The target was the nitrite reductase small subunit NirD from Oceanospirillum.

Target sequence: MIEVHNSALWQTLCKTGDLVANSGVAALLPSPCGTNAIQVALFWLPAMNRVYAVENYDPLSDTFLNARGLIGDRHGEPFLATPLYKHHYRLSDGVCLEDSKISLKTWAAKIEHGEVRLKV

Starting nanobody (VHH), numbered sequentially along the chain: QVQLQESGGGLVQAGGSLRLSCAASGSISDFIRMGWYRQAPGKQRELVAVIVGSYINYADSVKGRFTISRDNAKNTVYLQMDSLRPEDTAVYYCNARLRSLPYIAYWGQGTQVTVSS

Folding the sequences together gives this model.
């Protein structure tokens, strides 16, 4: 018997050429709930062969500026330093390093055939 | 659908106290950010107090006099206002953003606070 598993859908957001090495790029993910698009901050770390996807919204500053943040690394764990308040979010899971009660939504992300795809 | 309902406003003499409450209703209630704004006649709306996780911040003009708190079990945020001054007179608005949908800001209808001298 072959089961049709309820696998997550991978959505293409942009091409790899739209990314900036070691920096953030904002992308729009269509919202299933209405007319609002979800803003995603994509961070490409070519040396790690990784792309990270987190919410562009920063609840501490109430702004949509995470893609403009700086990338740092602590013992191989990349983090985002936000541009306004200089808070730090771990890119792997979105957790604020200063307050674990705050976190950003994250998506699994990958590069395939020159495209950046998110697991939604 | 989220609805915010403020209560606790009214008329008070200078030096007095009021406690504002903002109850959130609806099926989705996990808020990443909750707070209070105010708008006096002829002025722009300004932030009064905000809670994000464990982070709390106040406008300079209310520090030491106002205290924000939240009760997550009741989905309610409070603003304890002590040592009230006539310049605190304004409509006070509750504001919140959901963790799951932070792109939408939710606002209450507002509650009037009037401080007489």
């Amino acid at each position: 018997m072959i089961e049709v598993h309820n696998s997550a859908l991978w959505q293409t957001l942009c091409k790899t050429g739209d990314l900036v090495a070691n920096s953030g790029v904002a992308a729009l993910l269509p919202s299933p709930c209405g007319t609002n698009a979800i803003q995603v901050a994509l961070f490409w770390l070519p040396a790690m062969n990784r792309v990270y996807a987190v919410e562009n919204y920063d609840p501490l500053s109430d702004t949509f500026l995470n893609a403009r943040g700086l990338i740092g690394d602590r013992h191989g764990e990349p983090f985002l330093a936000t541009p306004l308040y200089k808070h730090h979010y771990r890119l792997s899971d979105g957790v604020c390093l200063e307050d674990s009660k705050i976190s950003l939504k994250t998506w699994a992300a990958k590069i395939e055939h020159g495209e950046v795809r998110l697991k939604v | 659908q989220v609805q915010l309902q403020e209560s606790g406003g009214g008329l008070v003499q200078a030096g007095g106290s009021l406690r504002l409450s903002c109850a959130a209703s609806g099926s989705i209630s996990d808020f990443i950010r909750m707070g209070w704004y105010r708008q006096a006649p002829g002025k722009q709306r300004e932030l009064v107090a905000v809670i994000v996780g464990s982070y709390i911040n106040y406008a300079d003009s209310v520090k030491g006099r106002f205290t924000i708190s939240r009760d997550n079990a009741k989905n309610t945020v409070y603003l304890q206002m002590d040592s009230l001054r006539p310049e605190d007179t304004a409509v006070y608005y509750c504001n919140a953003r959901l963790r799951s949908l932070p792109y939408i800001a939710y606002w209450g209808q507002g509650t009037q606070v009037t401080v007489s001298s």

All structures and binding outcomes described here were computed predictions, and none was measured experimentally.

The first mutant carried Arg33→Ser in CDR1 of the nanobody, where the arginine hydrogen-bonded to the backbone of target Pro59 and Leu60 and rested against Asp62. The modelled interface deteriorated sharply, and the starting design remained the template. The serine mutant could not be placed reliably on the target, probably because so short a side chain could not reach the backbone of that loop.

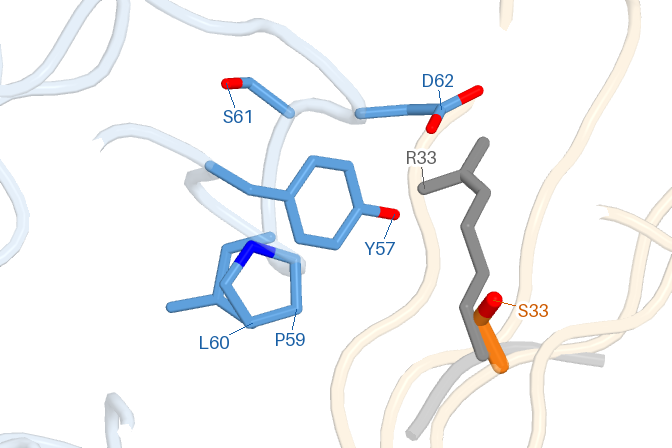
Arg33→Ser, with the old side chain in gray, the new one in orange, and target Tyr57, Pro59, Leu60, Ser61 and Asp62 in blue. Only one of the repeated predictions is pictured each time, with dashes for its possible hydrogen bonds; a bond that most other predictions lack is treated as absent in the text.

Pro102→Thr altered a CDR3 residue that lay against target Tyr57. The modelled interface improved, and this mutant became the template. Threonine kept the Tyr57 contact while also touching and hydrogen-bonding to Glu55, on a target strand. Binder Arg97 gained a hydrogen bond to target Tyr57 and lost its packing against Asp62, though not the salt bridge. The gain plausibly came from offering the Glu55 carboxylate a donor, which proline lacks.

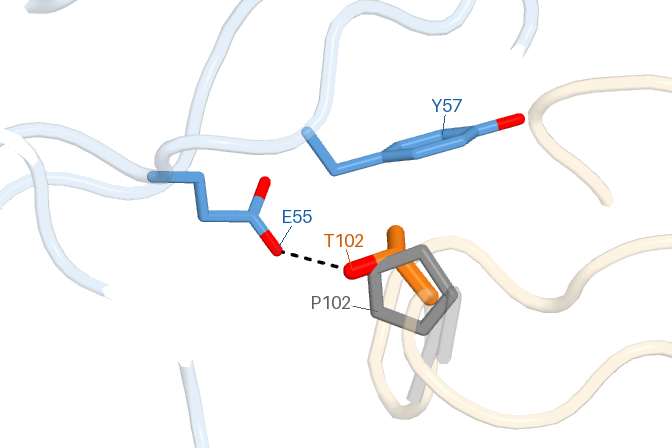
Pro102→Thr beside target Glu55 and Tyr57.

Arg97→Leu replaced the CDR3 arginine that formed a salt bridge with target Asp62 and both contacted and hydrogen-bonded to Tyr57. A large deterioration of the modelled interface followed, and the template was kept. No dependable binding arrangement emerged, which suggested that a hydrophobic side chain could not stand in for these polar interactions.

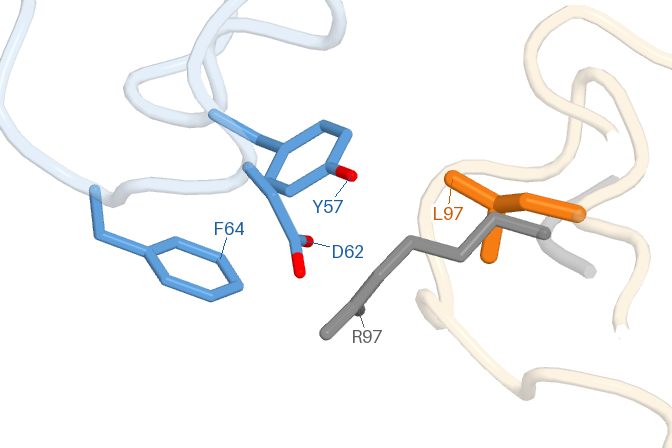
Arg97→Leu with target Tyr57, Asp62 and Phe64.

The next mutation, Tyr103→Val, removed a CDR3 ring that touched target Asn36 and Ile38 in the template. The modelled interface was essentially unchanged, and the mutation was not carried forward. Valine lay against target Tyr57 instead, so one packing contact may have compensated for the loss of the others.

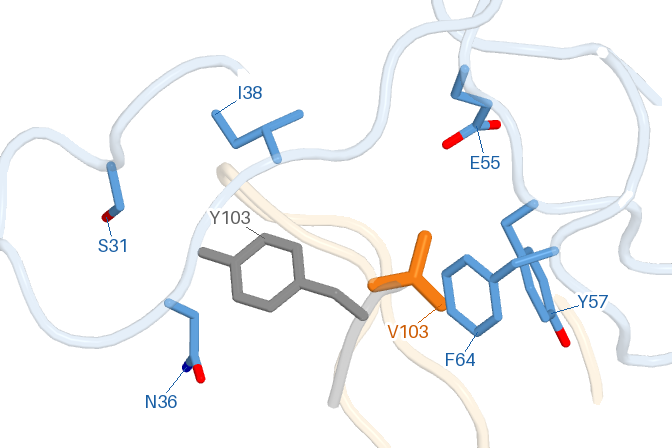
Tyr103→Val among target Ser31, Asn36, Ile38, Glu55, Tyr57 and Phe64.

Arg99→Phe changed a CDR3 residue that only grazed target Lys101 and Ser103. The modelled interface deteriorated markedly, so arginine was retained. Phenylalanine made similarly faint contacts with target Glu55, Ser103, Leu104 and Lys105. These contacts did not explain the loss, although an effect on the shape of CDR3 was possible.

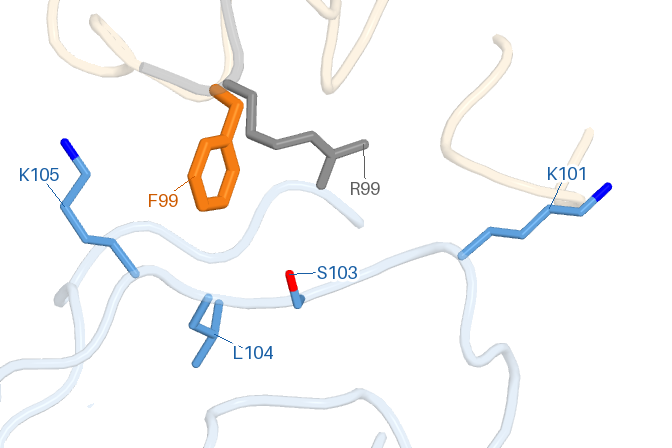
Arg99→Phe near target Lys101, Ser103, Leu104 and Lys105.

Arg97→Lys exchanged one positive side chain for another at the CDR3 position that engaged target Tyr57 and Asp62. Relative to the template, which stayed in place, the modelled interface deteriorated greatly. Lysine preserved the salt bridge and the packing but not the hydrogen bond to Tyr57. Neighbouring contacts also rearranged: binder Thr102 lost its hydrogen bond to target Glu55 and its contact with Tyr57, binder Tyr103 moved from target Ile38 to those two residues, and binder Leu101 met Ile38. Charge alone therefore seemed insufficient, and arginine's broader guanidinium group may have helped to organize the loop.

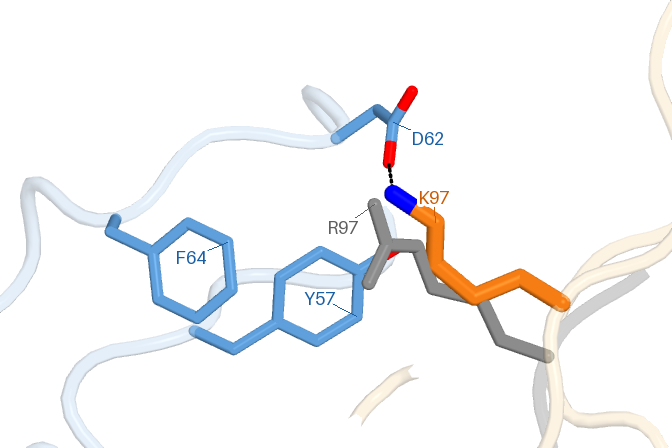
Arg97→Lys with target Tyr57, Asp62 and Phe64.

Thr102→Tyr placed an aromatic ring at the CDR3 position that hydrogen-bonded to target Glu55 and lay against Glu55 and Tyr57. The modelled interface deteriorated substantially, and threonine was kept. Tyrosine maintained all these contacts and added target Phe64, so lost contacts did not account for the result. Its bulk may have been hard for the loop to accommodate.

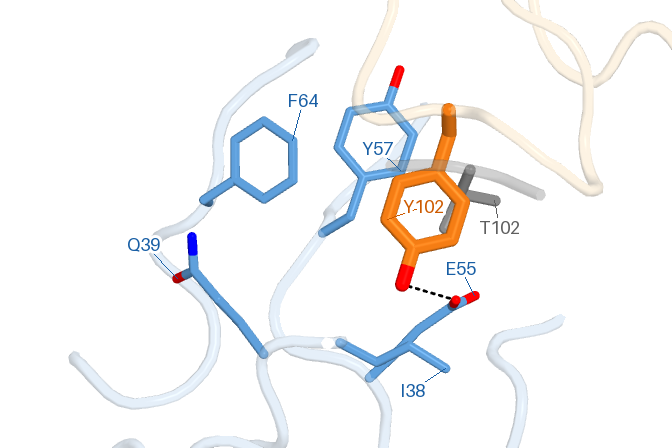
Thr102→Tyr with target Ile38, Gln39, Glu55, Tyr57 and Phe64.

In CDR2, Ser54→Pro altered a residue whose backbone hydrogen-bonded to target Asp99. This mutant was discarded after a steep deterioration of the modelled interface. Proline touched target Lys101, but the hydrogen bond was gone, as were those from binder Arg33 to target Leu60 and from binder Arg97 to target Tyr57. Binder Val52 also left target Ile102. Proline has no amide hydrogen and restricts the backbone, either of which could have unsettled the wider interface.

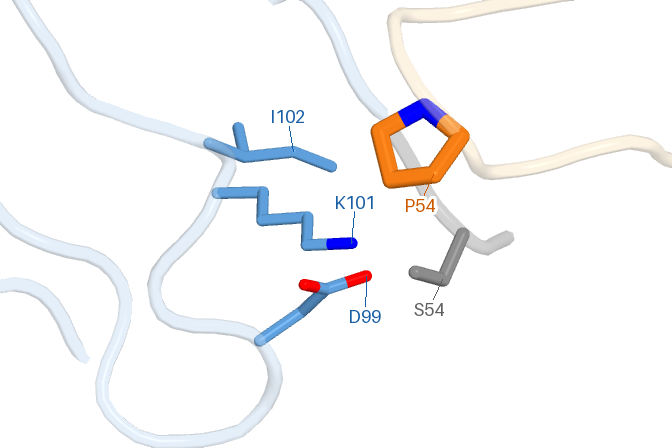
Ser54→Pro beside target Asp99, Lys101 and Ile102.

Arg33→Val put a branched hydrophobic residue in place of the CDR1 arginine that reached target Asp62 and the backbone of Pro59 and Leu60. The modelled interface deteriorated severely, leaving the template as it was. As with serine, no reliable placement was found. The loss with both a polar and a nonpolar replacement pointed to a need for arginine's length and hydrogen-bond donors.

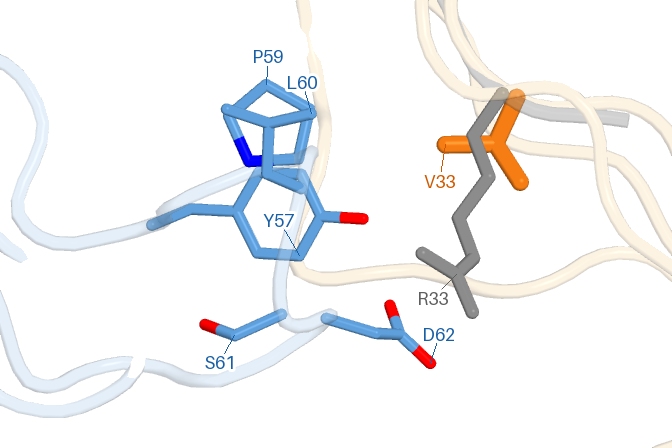
Arg33→Val laid onto the template's pose, with target Tyr57, Pro59, Leu60, Ser61 and Asp62.

Ile32→Phe enlarged the adjacent CDR1 residue, which rested on target Pro59. The result was a pronounced deterioration of the modelled interface, and the mutation was dropped. The nanobody's position was too uncertain for new contacts to be assigned. A rigid ring may have been too large for the space beside this target loop.

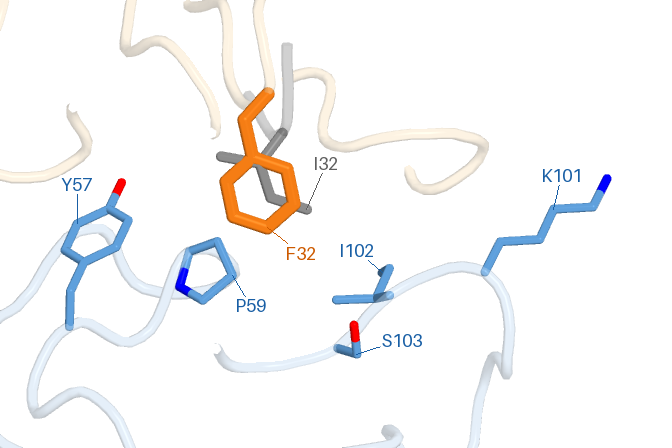
Ile32→Phe with target Tyr57, Pro59, Lys101, Ile102 and Ser103.

Leu101→Pro changed a CDR3 residue that had no consistent contact with the target. The modelled interface improved, and the mutant, which also carried Thr102, became the template. Proline settled against target Ile38, and the nanobody shifted. Binder Ile32 moved from target Pro59 to Tyr57, binder Tyr55 reached target Ile102, and binder Tyr103 hydrogen-bonded to target Glu55. Target Leu60 lost its hydrogen bond from binder Arg33 and its contact with binder Val52. Proline may have stiffened CDR3 in a shape that suited this surface.

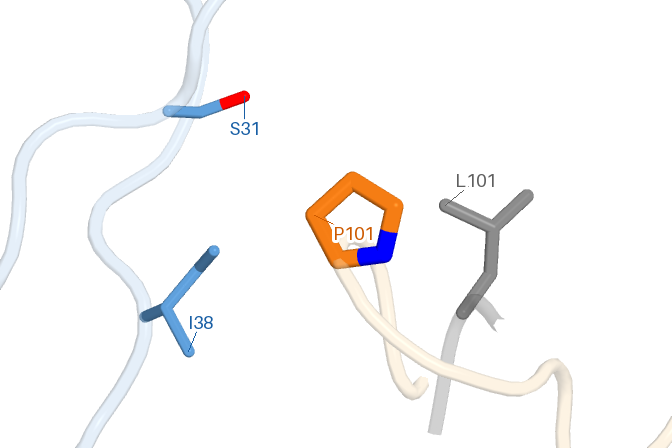
Leu101→Pro near target Ser31 and Ile38.

Arg97→Thr was made in the new template, where this CDR3 arginine lay against target Tyr57 and Phe64 and paired with Asp62. The modelled interface deteriorated heavily, and arginine stayed. The mutant had no well-defined position on the target. Threonine, being short and uncharged, presumably could neither span the aromatic residues nor replace the salt bridge.

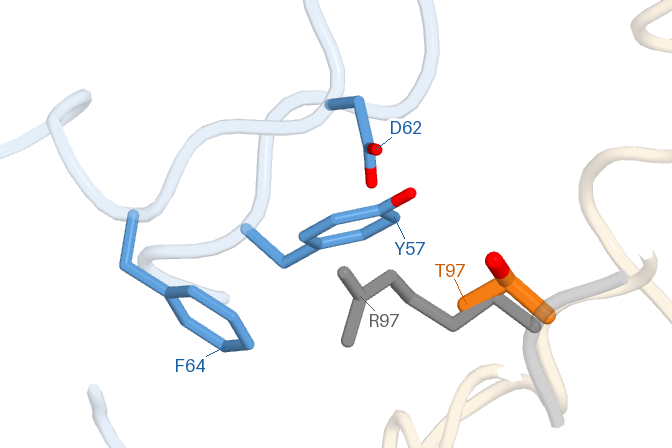
Arg97→Thr with target Tyr57, Asp62 and Phe64.

Ile32→Val removed one carbon from the CDR1 side chain that now touched target Tyr57. The modelled interface deteriorated, though less drastically than with phenylalanine, and the template was retained. Valine still met Tyr57. Binder Arg33 and Val52 regained their contacts with target Leu60, and binder Tyr103 packed against target Glu55, but binder Arg97 lost target Phe64. Isoleucine's size may have helped to hold the shifted orientation.

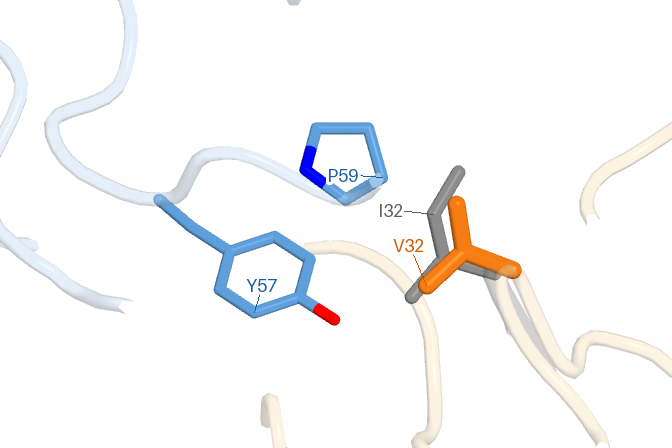
Ile32→Val beside target Tyr57 and Pro59.

Tyr103→Ala truncated the CDR3 tyrosine that now hydrogen-bonded to target Glu55 and lay against Tyr57 and Phe64. The modelled interface deteriorated strongly, so the mutation was not adopted. Alanine still touched both rings but lacked the hydrogen bond, and the nanobody shifted, reversing several contact changes that had accompanied Pro101. Valine had been tolerated here in the earlier template, so the tyrosine probably became important once it engaged Glu55, although alanine's smaller size could also have mattered.

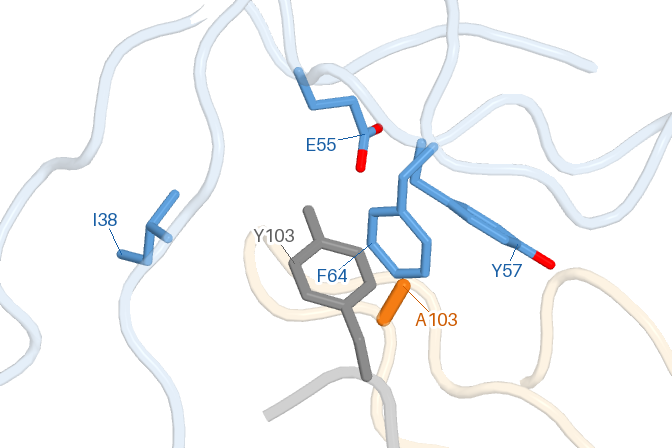
Tyr103→Ala with target Ile38, Glu55, Tyr57 and Phe64.

Ser100→Ala removed a hydroxyl from a CDR3 residue in marginal contact with target Ile38, Glu55 and Lys105. The modelled interface neither improved nor deteriorated appreciably, and serine was kept. Alanine only brushed Lys105, and the serine hydroxyl appeared to contribute little.

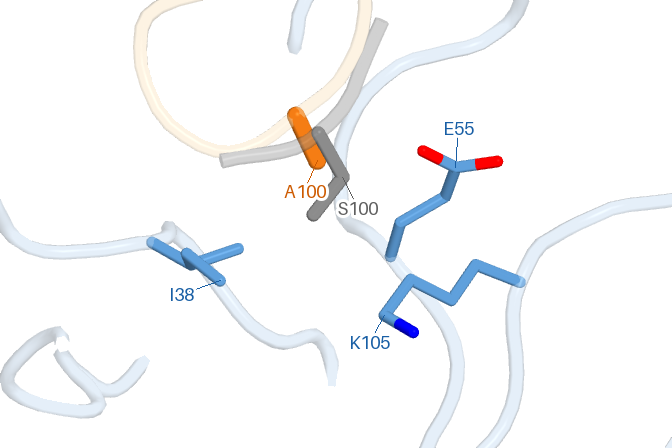
Ser100→Ala near target Ile38, Glu55 and Lys105.

Ser100→Asp introduced a negative charge at the same position, on the fringe of target Ile38, Glu55 and Lys105. A major deterioration of the modelled interface resulted, and the template stood. Aspartate formed a salt bridge with Lys105 but also lay close to Glu55, while binder Ile32 gained contact with target Pro59. Repulsion between the two carboxylates probably outweighed the new ion pair.

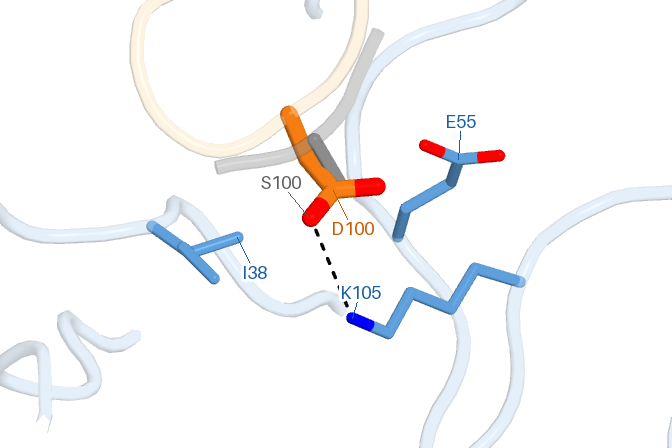
Ser100→Asp near target Ile38, Glu55 and Lys105.

The best design overall was Leu101→Pro + Pro102→Thr. Its modelled interface was greatly improved over that of the starting nanobody and was predicted with moderate confidence.

Final sequence: QVQLQESGGGLVQAGGSLRLSCAASGSISDFIRMGWYRQAPGKQRELVAVIVGSYINYADSVKGRFTISRDNAKNTVYLQMDSLRPEDTAVYYCNARLRSPTYIAYWGQGTQVTVSS

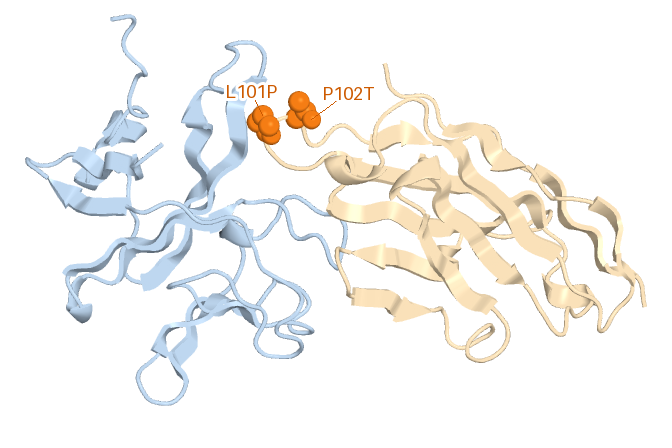
The final complex, with the target in pale blue, the nanobody in pale orange, and the side chains from Leu101→Pro + Pro102→Thr as orange spheres.

Taken together, the predictions favored a binder that engaged the target loop from Tyr57 to Phe64 with two arginines. In the final model, binder Arg33 hydrogen-bonded to the target Pro59 backbone, binder Arg97 lay across target Tyr57 and Phe64, and both formed salt bridges with Asp62. Hydrophobic packing surrounded them, with binder Ile32 on target Tyr57, and binder Val52 and Tyr55 together covering target Pro59, Leu60 and Ile102. In CDR3, the predictions favored proline at 101 against target Ile38, threonine over proline or tyrosine at 102, and, alongside Pro101, a tyrosine at 103 that hydrogen-bonded to target Glu55. They disfavored every tested replacement of the two arginines, even lysine at 97, as well as a larger or smaller side chain at binder position 32, proline at 54, phenylalanine at 99, and a negative charge at 100 beside target Glu55.